# Mutations at the interface of an antibody Fv and a putative transposase

The target is a putative transposase from Gammaproteobacteria, or possibly one domain of it. The site combines helical surface with neighbouring loops, offering nonpolar side chains, charged groups and exposed backbone.

Target sequence: MTRFAERFLEKGRDEGREEGIGQGEARVLLRQLTLKFGPLPDPVRARIESADADTLLRWSERVLTADQLEDVLGA

Starting antibody Fv: VH: EVQLVQSGAEVKKPGASVKVSCKASGYTFTDYSIHWVRQAPGQGLEWIGYISPDEGTATYRRKFQGRVTMTADTSTSTVYMELSSLRSEDTAVYYCARLSEESLAFHYWGQGTLVTVSS VL: DVQVTQSPSSLSASVGDRVTITCRSSQSVLDSLGISLLSWYLHKPGKAPQLLIYEASKRASGVPDRFSGSGSGTDFTLTISSLQPEDFATYYCQQTGYTTWTFGQGTKVEIK

Here is the predicted structure of the unmutated complex.
């Protein structure tokens, strides 16, 4: 497990304390993607908000190496 | 320490173009988008748009579409904003800015570049 | 575009006064996780803007406790509990909940 993934999961737990861990992870990922790629279109936000925890972790690990938003959110 | 250092003041005539640079240091340049914000005399802050250095793609607020071009040079960690067909109302201080690591808020700002458009 | 409107446009106050500035967004800036994507900045002539508050109520690093933010969705308030000489400036709110990010028109806080 990468250092990024460990920090992602930790931040997701911290931010999701009252809402649930999956919601916290989605929020962390949305923030990370916006920091790197700028404001996200509504369909992209909705897709992230509906994703399960395993998918969110997989996407979060791609953020560091992806050159484009589409490369993060692939299958 | 994160720093954004901008190019110096410019004086231009209506119809000309200006290109402002913003050199970033203290972080991994391609991990963050750079945004541009301006303030005309007597006016509030106005968001212009942003560039993602990693994608090399930029998005602009509609009122600037067609007149603004943002580019990034990863070898020098520098972004550029070029505004064309200048009008007197484009006289402003132009800032580059980066979001904080923890929020969608501008924690880091360049020192500002005054662009004056006068005949 | 989402419009963000501040009130008042200006105010006069003395050192030690409690100052309240409001910000209204034309559309909710609440995200699906219950976070309001609304920030406050302080801006003085000749200086870059300074982040004060993010996510409606969280103070940025190094910002004194006298600054506080409140509100959710569409209506927000910045409060300065005891105005200091360095607080005479123009204050801006900003929404970042949509693809176009917008600032309020500003509130100038002047010495009485």
């Amino acid at each position: 497990m990468t250092r990024f993934a460990e920090r992602f999961l930790e931040k997701g737990r911290d931010e999701g304390r009252e809402e649930g861990i999956g919601q916290g992870e989605a929020r962390v990922l949305l923030r990370q993607l916006t920091l790197k790629f700028g404001p996200l279109p509504d369909p992209v936000r909705a897709r992230i908000e509906s994703a399960d925890a395993d998918t969110l972790l997989r996407w979060s690990e791609r953020v560091l190496t992806a050159d484009q938003l589409e490369d993060v959110l692939g299958a | 320490e994160v720093q954004l250092v901008q190019s110096g003041a410019e004086v231009k005539k209506p119809g000309a173009s200006v290109k402002v640079s913003c050199k970033a240091s203290g972080y991994t340049f391609t991990d963050y988008s750079i945004h541009w914000v301006r303030q005309a005399p007597g006016q509030g802050l106005e968001w212009i748009g942003y560039i993602s250095p990693d994608e090399g793609t930029a998005t602009y607020r509609r009122k600037f579409q067609g007149r603004v071009t943002m580019t990034a040079d990863t070898s020098t960690s520098t972004v550029y904003m070029e505004l064309s067909s200048l009008r007197s109302e484009d006289t402003a201080v132009y800032y580059c800015a980066r979001l904080s690591e923890e929020s969608l808020a501008f924690h880091y700002w360049g020192q500002g570049t005054l662009v004056t458009v006068s005949s | 575009d989402v419009q963000v409107t501040q009130s008042p446009s200006s105010l006069s106050a003395s050192v030690g006064d409690r100052v309240t500035i409001t910000c209204r967004s034309s559309q909710s800036v609440l995200d699906s996780l219950g976070i309001s994507l609304l920030s406050w900045y302080l801006h003085k002539p000749g200086k870059a803007p300074q982040l004060l508050i993010y996510e409606a109520s969280k103070r940025a690093s190094g910002v004194p406790d006298r600054f506080s933010g409140s509100g959710s969705g569409t209506d927000f308030t910045l409060t300065i509990s005891s105005l200091q000489p360095e607080d005479f400036a123009t204050y801006y709110c900003q929404q970042t909940g949509y693809t176009t990010w917008t600032f309020g028109q500003g509130t100038k806080v002047e010495i009485k």

All structures and outcomes here are computed, and none is measured by experiment. Antibody residues carry H: for the heavy chain or L: for the light chain, numbered sequentially along each, while target residues have no prefix.

1. What happens with L:L33→N, which puts an amide where a CDR-L1 leucine rests against the target's Q23 and R27? The candidate ranks worse than the start. The model cannot place it reliably, but a likely explanation is that this stretch of helix prefers a nonpolar partner.

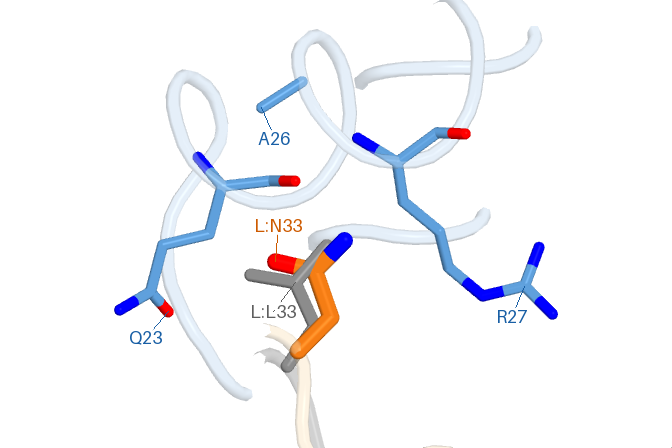
L:L33→N is overlaid on the earlier pose near target Q23, A26 and R27, with the old side chain gray, the new one orange and target residues blue. Here and below, any dashes link polar atoms that lie close in one sampled model; the discussion ignores those that don't recur across predictions.

2. In CDR-H2, H:E55 lies against F37 and Q68, hydrogen-bonds with the backbone of D67 and L69, and sits near the like charge of E70. How does H:E55→N fare? It ranks about level with the start, so glutamate stays. Asparagine touches D67 and bonds to its backbone, and relief from repulsion may offset the lost contacts.

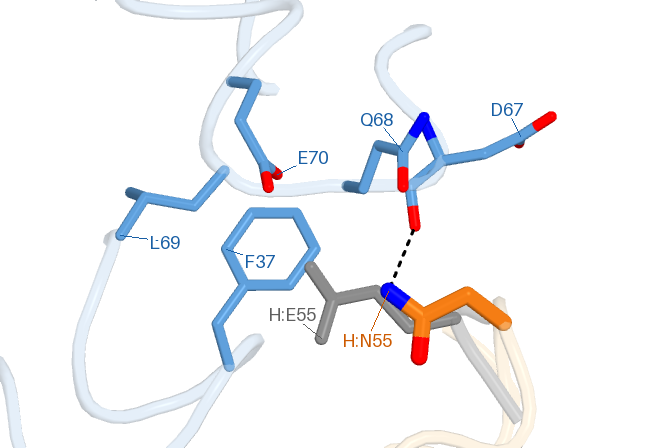
H:E55→N is shown with target F37 and D67 through E70.

3. H:S103 in CDR-H3 only grazes R31 and L35. What does the extra methyl group of H:S103→T do? The candidate comes out behind the start in the prediction. Its placement is uncertain, and such faint contacts do not explain the loss.

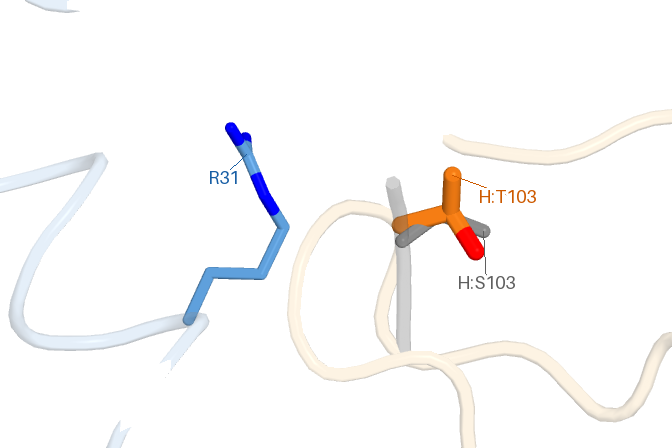
H:S103→T is overlaid on the earlier pose beside target R31.

4. L:S32 in CDR-L1 touches E49 and hydrogen-bonds to it. How does another hydrogen-bonding side chain, L:S32→N, compare? By the model, it is less likely to bind than the start. No dependable pose emerges, though the short hydroxyl may suit the spacing to E49 better than a longer amide.

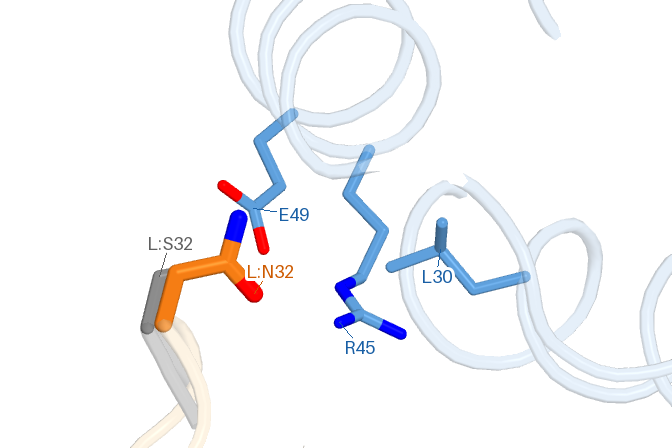
L:S32→N is overlaid on the earlier pose near target L30, R45 and E49.

5. What if H:E55→S shortens the glutamate that reaches F37 and D67 through L69? The ranking is essentially unchanged, and the start remains the best design so far. Serine only brushes D67 and Q68, and H:S33 loses its bond to the G38 backbone. New contacts of H:L99 with T34 and H:L104 with R31 may compensate.

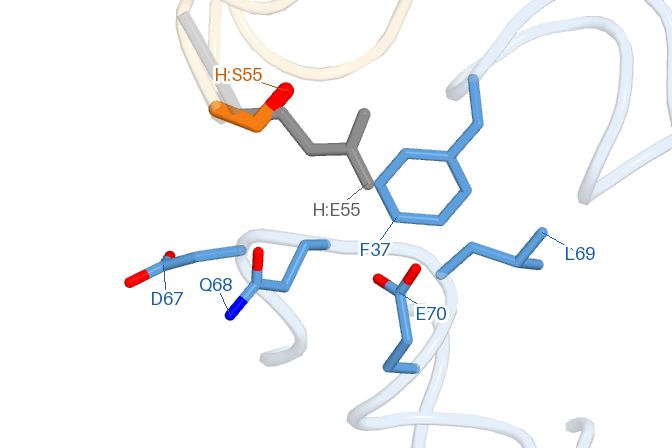
H:E55→S is shown with target F37 and D67 through E70.

6. H:D54 in CDR-H2 touches both K36, a salt-bridge partner, and D67, a like charge. Which way does H:D54→G tip the balance? It comes out ahead in the prediction and becomes the best design so far. Glycine keeps only a faint contact with D67. Removing an acid from beside another acid plausibly outweighs the lost bridge, and backbone freedom may also help.

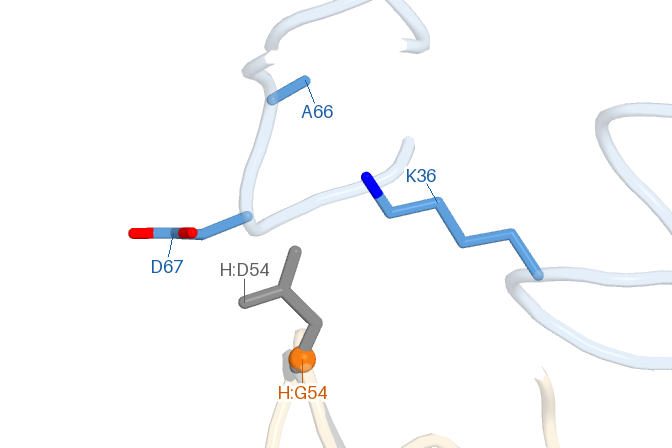
H:D54→G is shown with target K36, A66 and D67.

7. H:Y32 in CDR-H1 leans on L35. What comes of enlarging its ring with H:Y32→W? The candidate ranks far lower than the best design so far. The model finds no convincing arrangement, perhaps because the broader indole does not fit where tyrosine does.

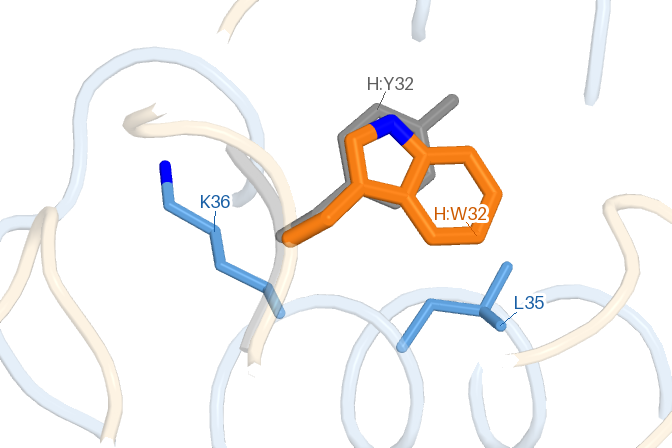
H:Y32→W is shown with target L35 and K36.

8. L35 also meets H:L99 of CDR-H3. How does an aromatic ring do there, in H:L99→Y? This candidate falls far behind in the prediction. Without a trustworthy pose, we can only infer that the longer, rigid side chain crowds a space suited to leucine.

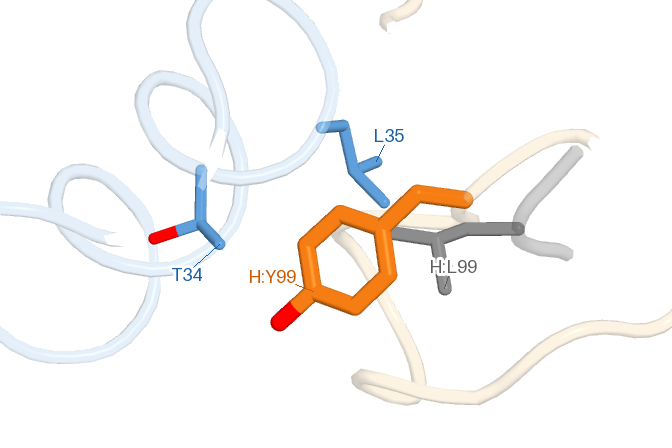
H:L99→Y is overlaid on the earlier pose near target T34 and L35.

9. L:T99 in CDR-L3 skims the loop residues P39, L40 and P41. What does the longer reach of L:T99→M bring? The candidate is much less likely to bind, by the model, and has no reliable placement. Threonine's slight contacts do not account for so large a drop.

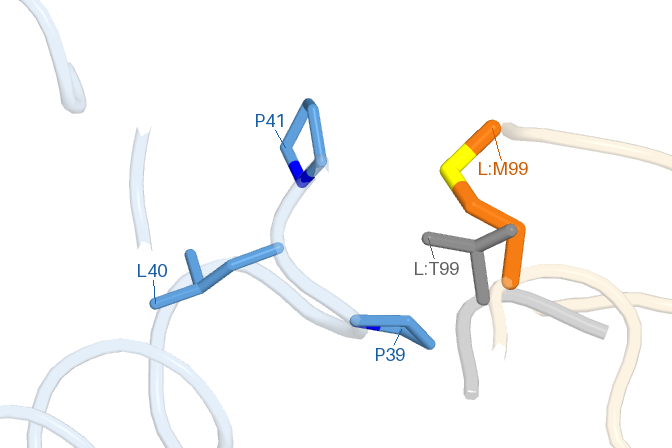
L:T99→M is shown with target P39, L40 and P41.

10. H:D31 in CDR-H1 forms a salt bridge with K36. What follows when H:D31→N removes the charge? It ranks about the same as the best design so far and is not kept. Asparagine lightly brushes L35, K36 and L64, which suggests that the bridge adds little overall.

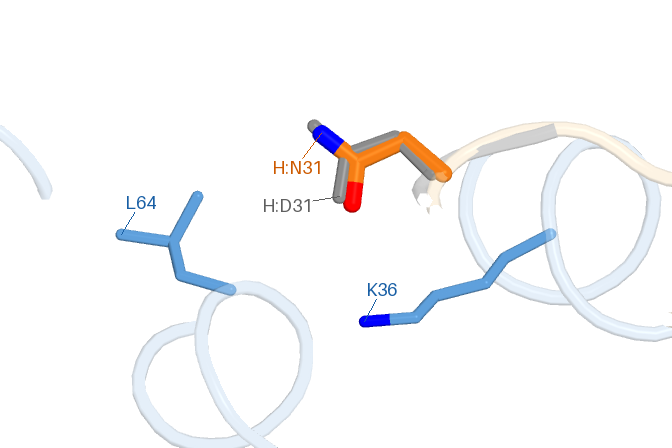
H:D31→N is shown with target K36 and L64.

11. H:E55 meets both the nonpolar F37 and the polar backbone around Q68. How does a hydrocarbon side chain, H:E55→L, serve there? It ranks far worse, and its pose is unresolved. Since asparagine and serine are tolerated, the position seems to need polarity more than charge, although those mutations are assessed without H:G54 next door.

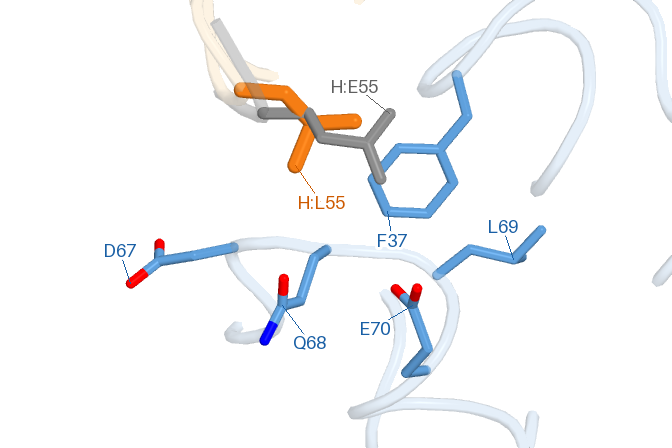
H:E55→L is shown with target F37 and D67 through E70.

12. What about H:Y32→K, which trades the ring against L35 for a flexible, charged chain? The prediction puts it far behind the best design so far. Lysine still contacts L35, while L:D31 loses a salt bridge with R27. Taken with the tryptophan result, this suggests that tyrosine's particular shape matters beyond simply reaching L35.

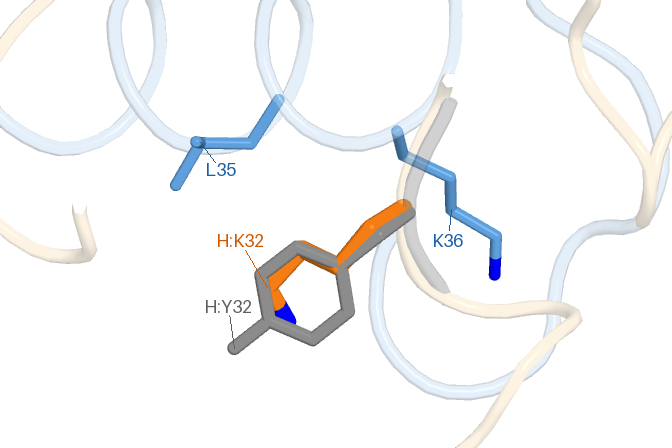
H:Y32→K is shown with target L35 and K36.

13. How does L:L33→F, an aromatic ring in place of the leucine against Q23 and R27, affect the ranking? The candidate ranks higher and is carried forward with H:G54. Phenylalanine keeps those contacts and extends to A26 and L30. Broader nonpolar coverage of the helix probably outweighs the accompanying loss of the salt bridge between L:D31 and R27.

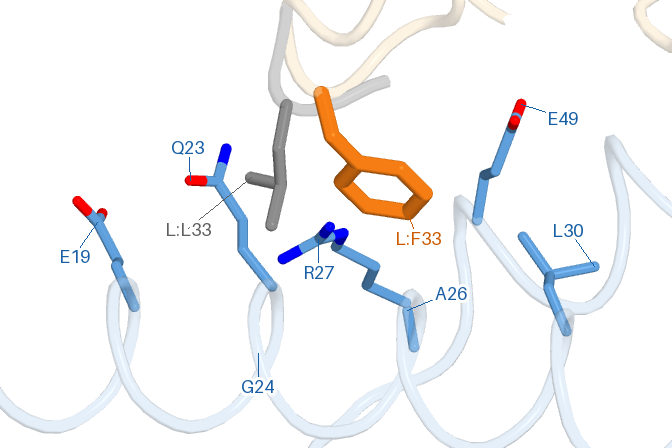
L:L33→F is shown with target residues including Q23, A26, R27 and L30.

14. H:Y50 in CDR-H2 lies against G38 and P39. What does H:Y50→R make of that loop? By the model, binding is far less likely than for the best design so far. Arginine keeps both contacts and bonds to the F37 backbone, but H:S33 shifts its hydrogen bonds and L:E55 loses its salt bridge with R27. The loop may prefer a flat, neutral ring, and the distant change hints at a wider disturbance.

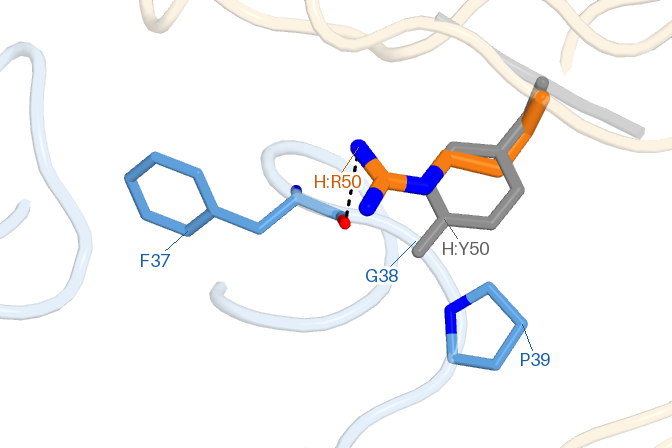
H:Y50→R is shown with target F37, G38 and P39.

15. L:F33 now covers Q23, A26, L30 and the positively charged R27. What happens when L:F33→D puts an acid there? It ranks far lower, with no settled pose. As with asparagine, lost nonpolar contact is the likely cost, and any attraction to R27 appears too weak to repay it.

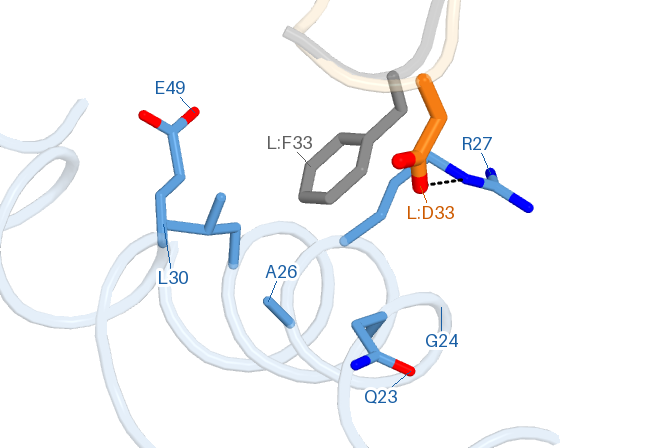
L:F33→D is shown with target residues including Q23, A26, R27 and L30.

16. What if H:D31→G removes the side chain that bridges to K36 altogether? The candidate comes out ahead in the prediction and is kept. Glycine only grazes L35 and K36, but the H:E101 backbone gains a hydrogen bond to R31, and H:S33 trades a bond to the L35 backbone for bonds to those of K36 and G38. Because asparagine makes no real difference here, the benefit probably comes from glycine's size or flexibility more than from losing the charge.

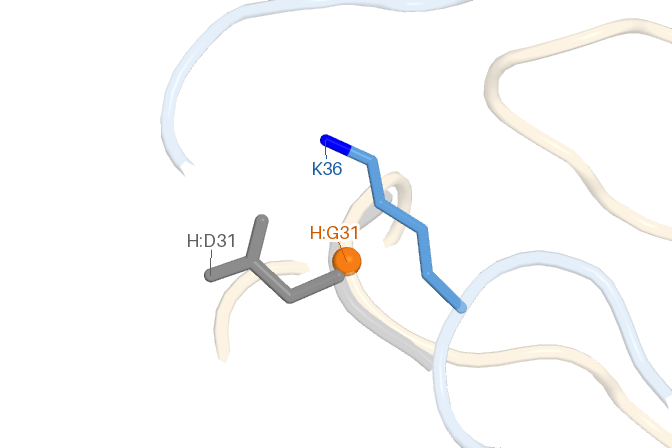
H:D31→G is shown with target K36.

The best design overall carries H:D31→G, H:D54→G and L:L33→F. It ranks far better than the start, and its interface is predicted with confidence.

Final sequence: VH: EVQLVQSGAEVKKPGASVKVSCKASGYTFTGYSIHWVRQAPGQGLEWIGYISPGEGTATYRRKFQGRVTMTADTSTSTVYMELSSLRSEDTAVYYCARLSEESLAFHYWGQGTLVTVSS VL: DVQVTQSPSSLSASVGDRVTITCRSSQSVLDSFGISLLSWYLHKPGKAPQLLIYEASKRASGVPDRFSGSGSGTDFTLTISSLQPEDFATYYCQQTGYTTWTFGQGTKVEIK

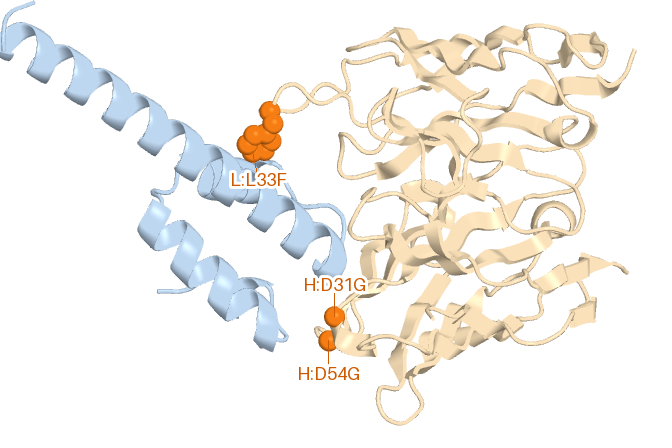
The final complex shows the target in pale blue, the binder in pale orange and the side chains that differ from the start as orange spheres.

What, then, does this target want? Against the helix at A26, R27 and L30, the predictions favor a broad nonpolar side chain such as L:F33 over a small polar or acidic one, with the short L:S32 bonding to E49 beside it. Around L35 and the loop at G38 and P39, they favor keeping H:Y32, H:L99 and H:Y50, where the bulkier or charged replacements tried all rank far worse. H:S33 and H:S52 bond to target backbone, H:L104 covers R31, T34 and L35, and L:E55 pairs with R27 and R31, though no mutation tests these directly.

Near K36, the predictions favor glycine over the acids H:D31 and H:D54, even at the price of salt bridges. They favor a polar side chain over leucine at H:E55, and they disfavor enlarging H:S103 or L:T99, however lightly those residues touch the target.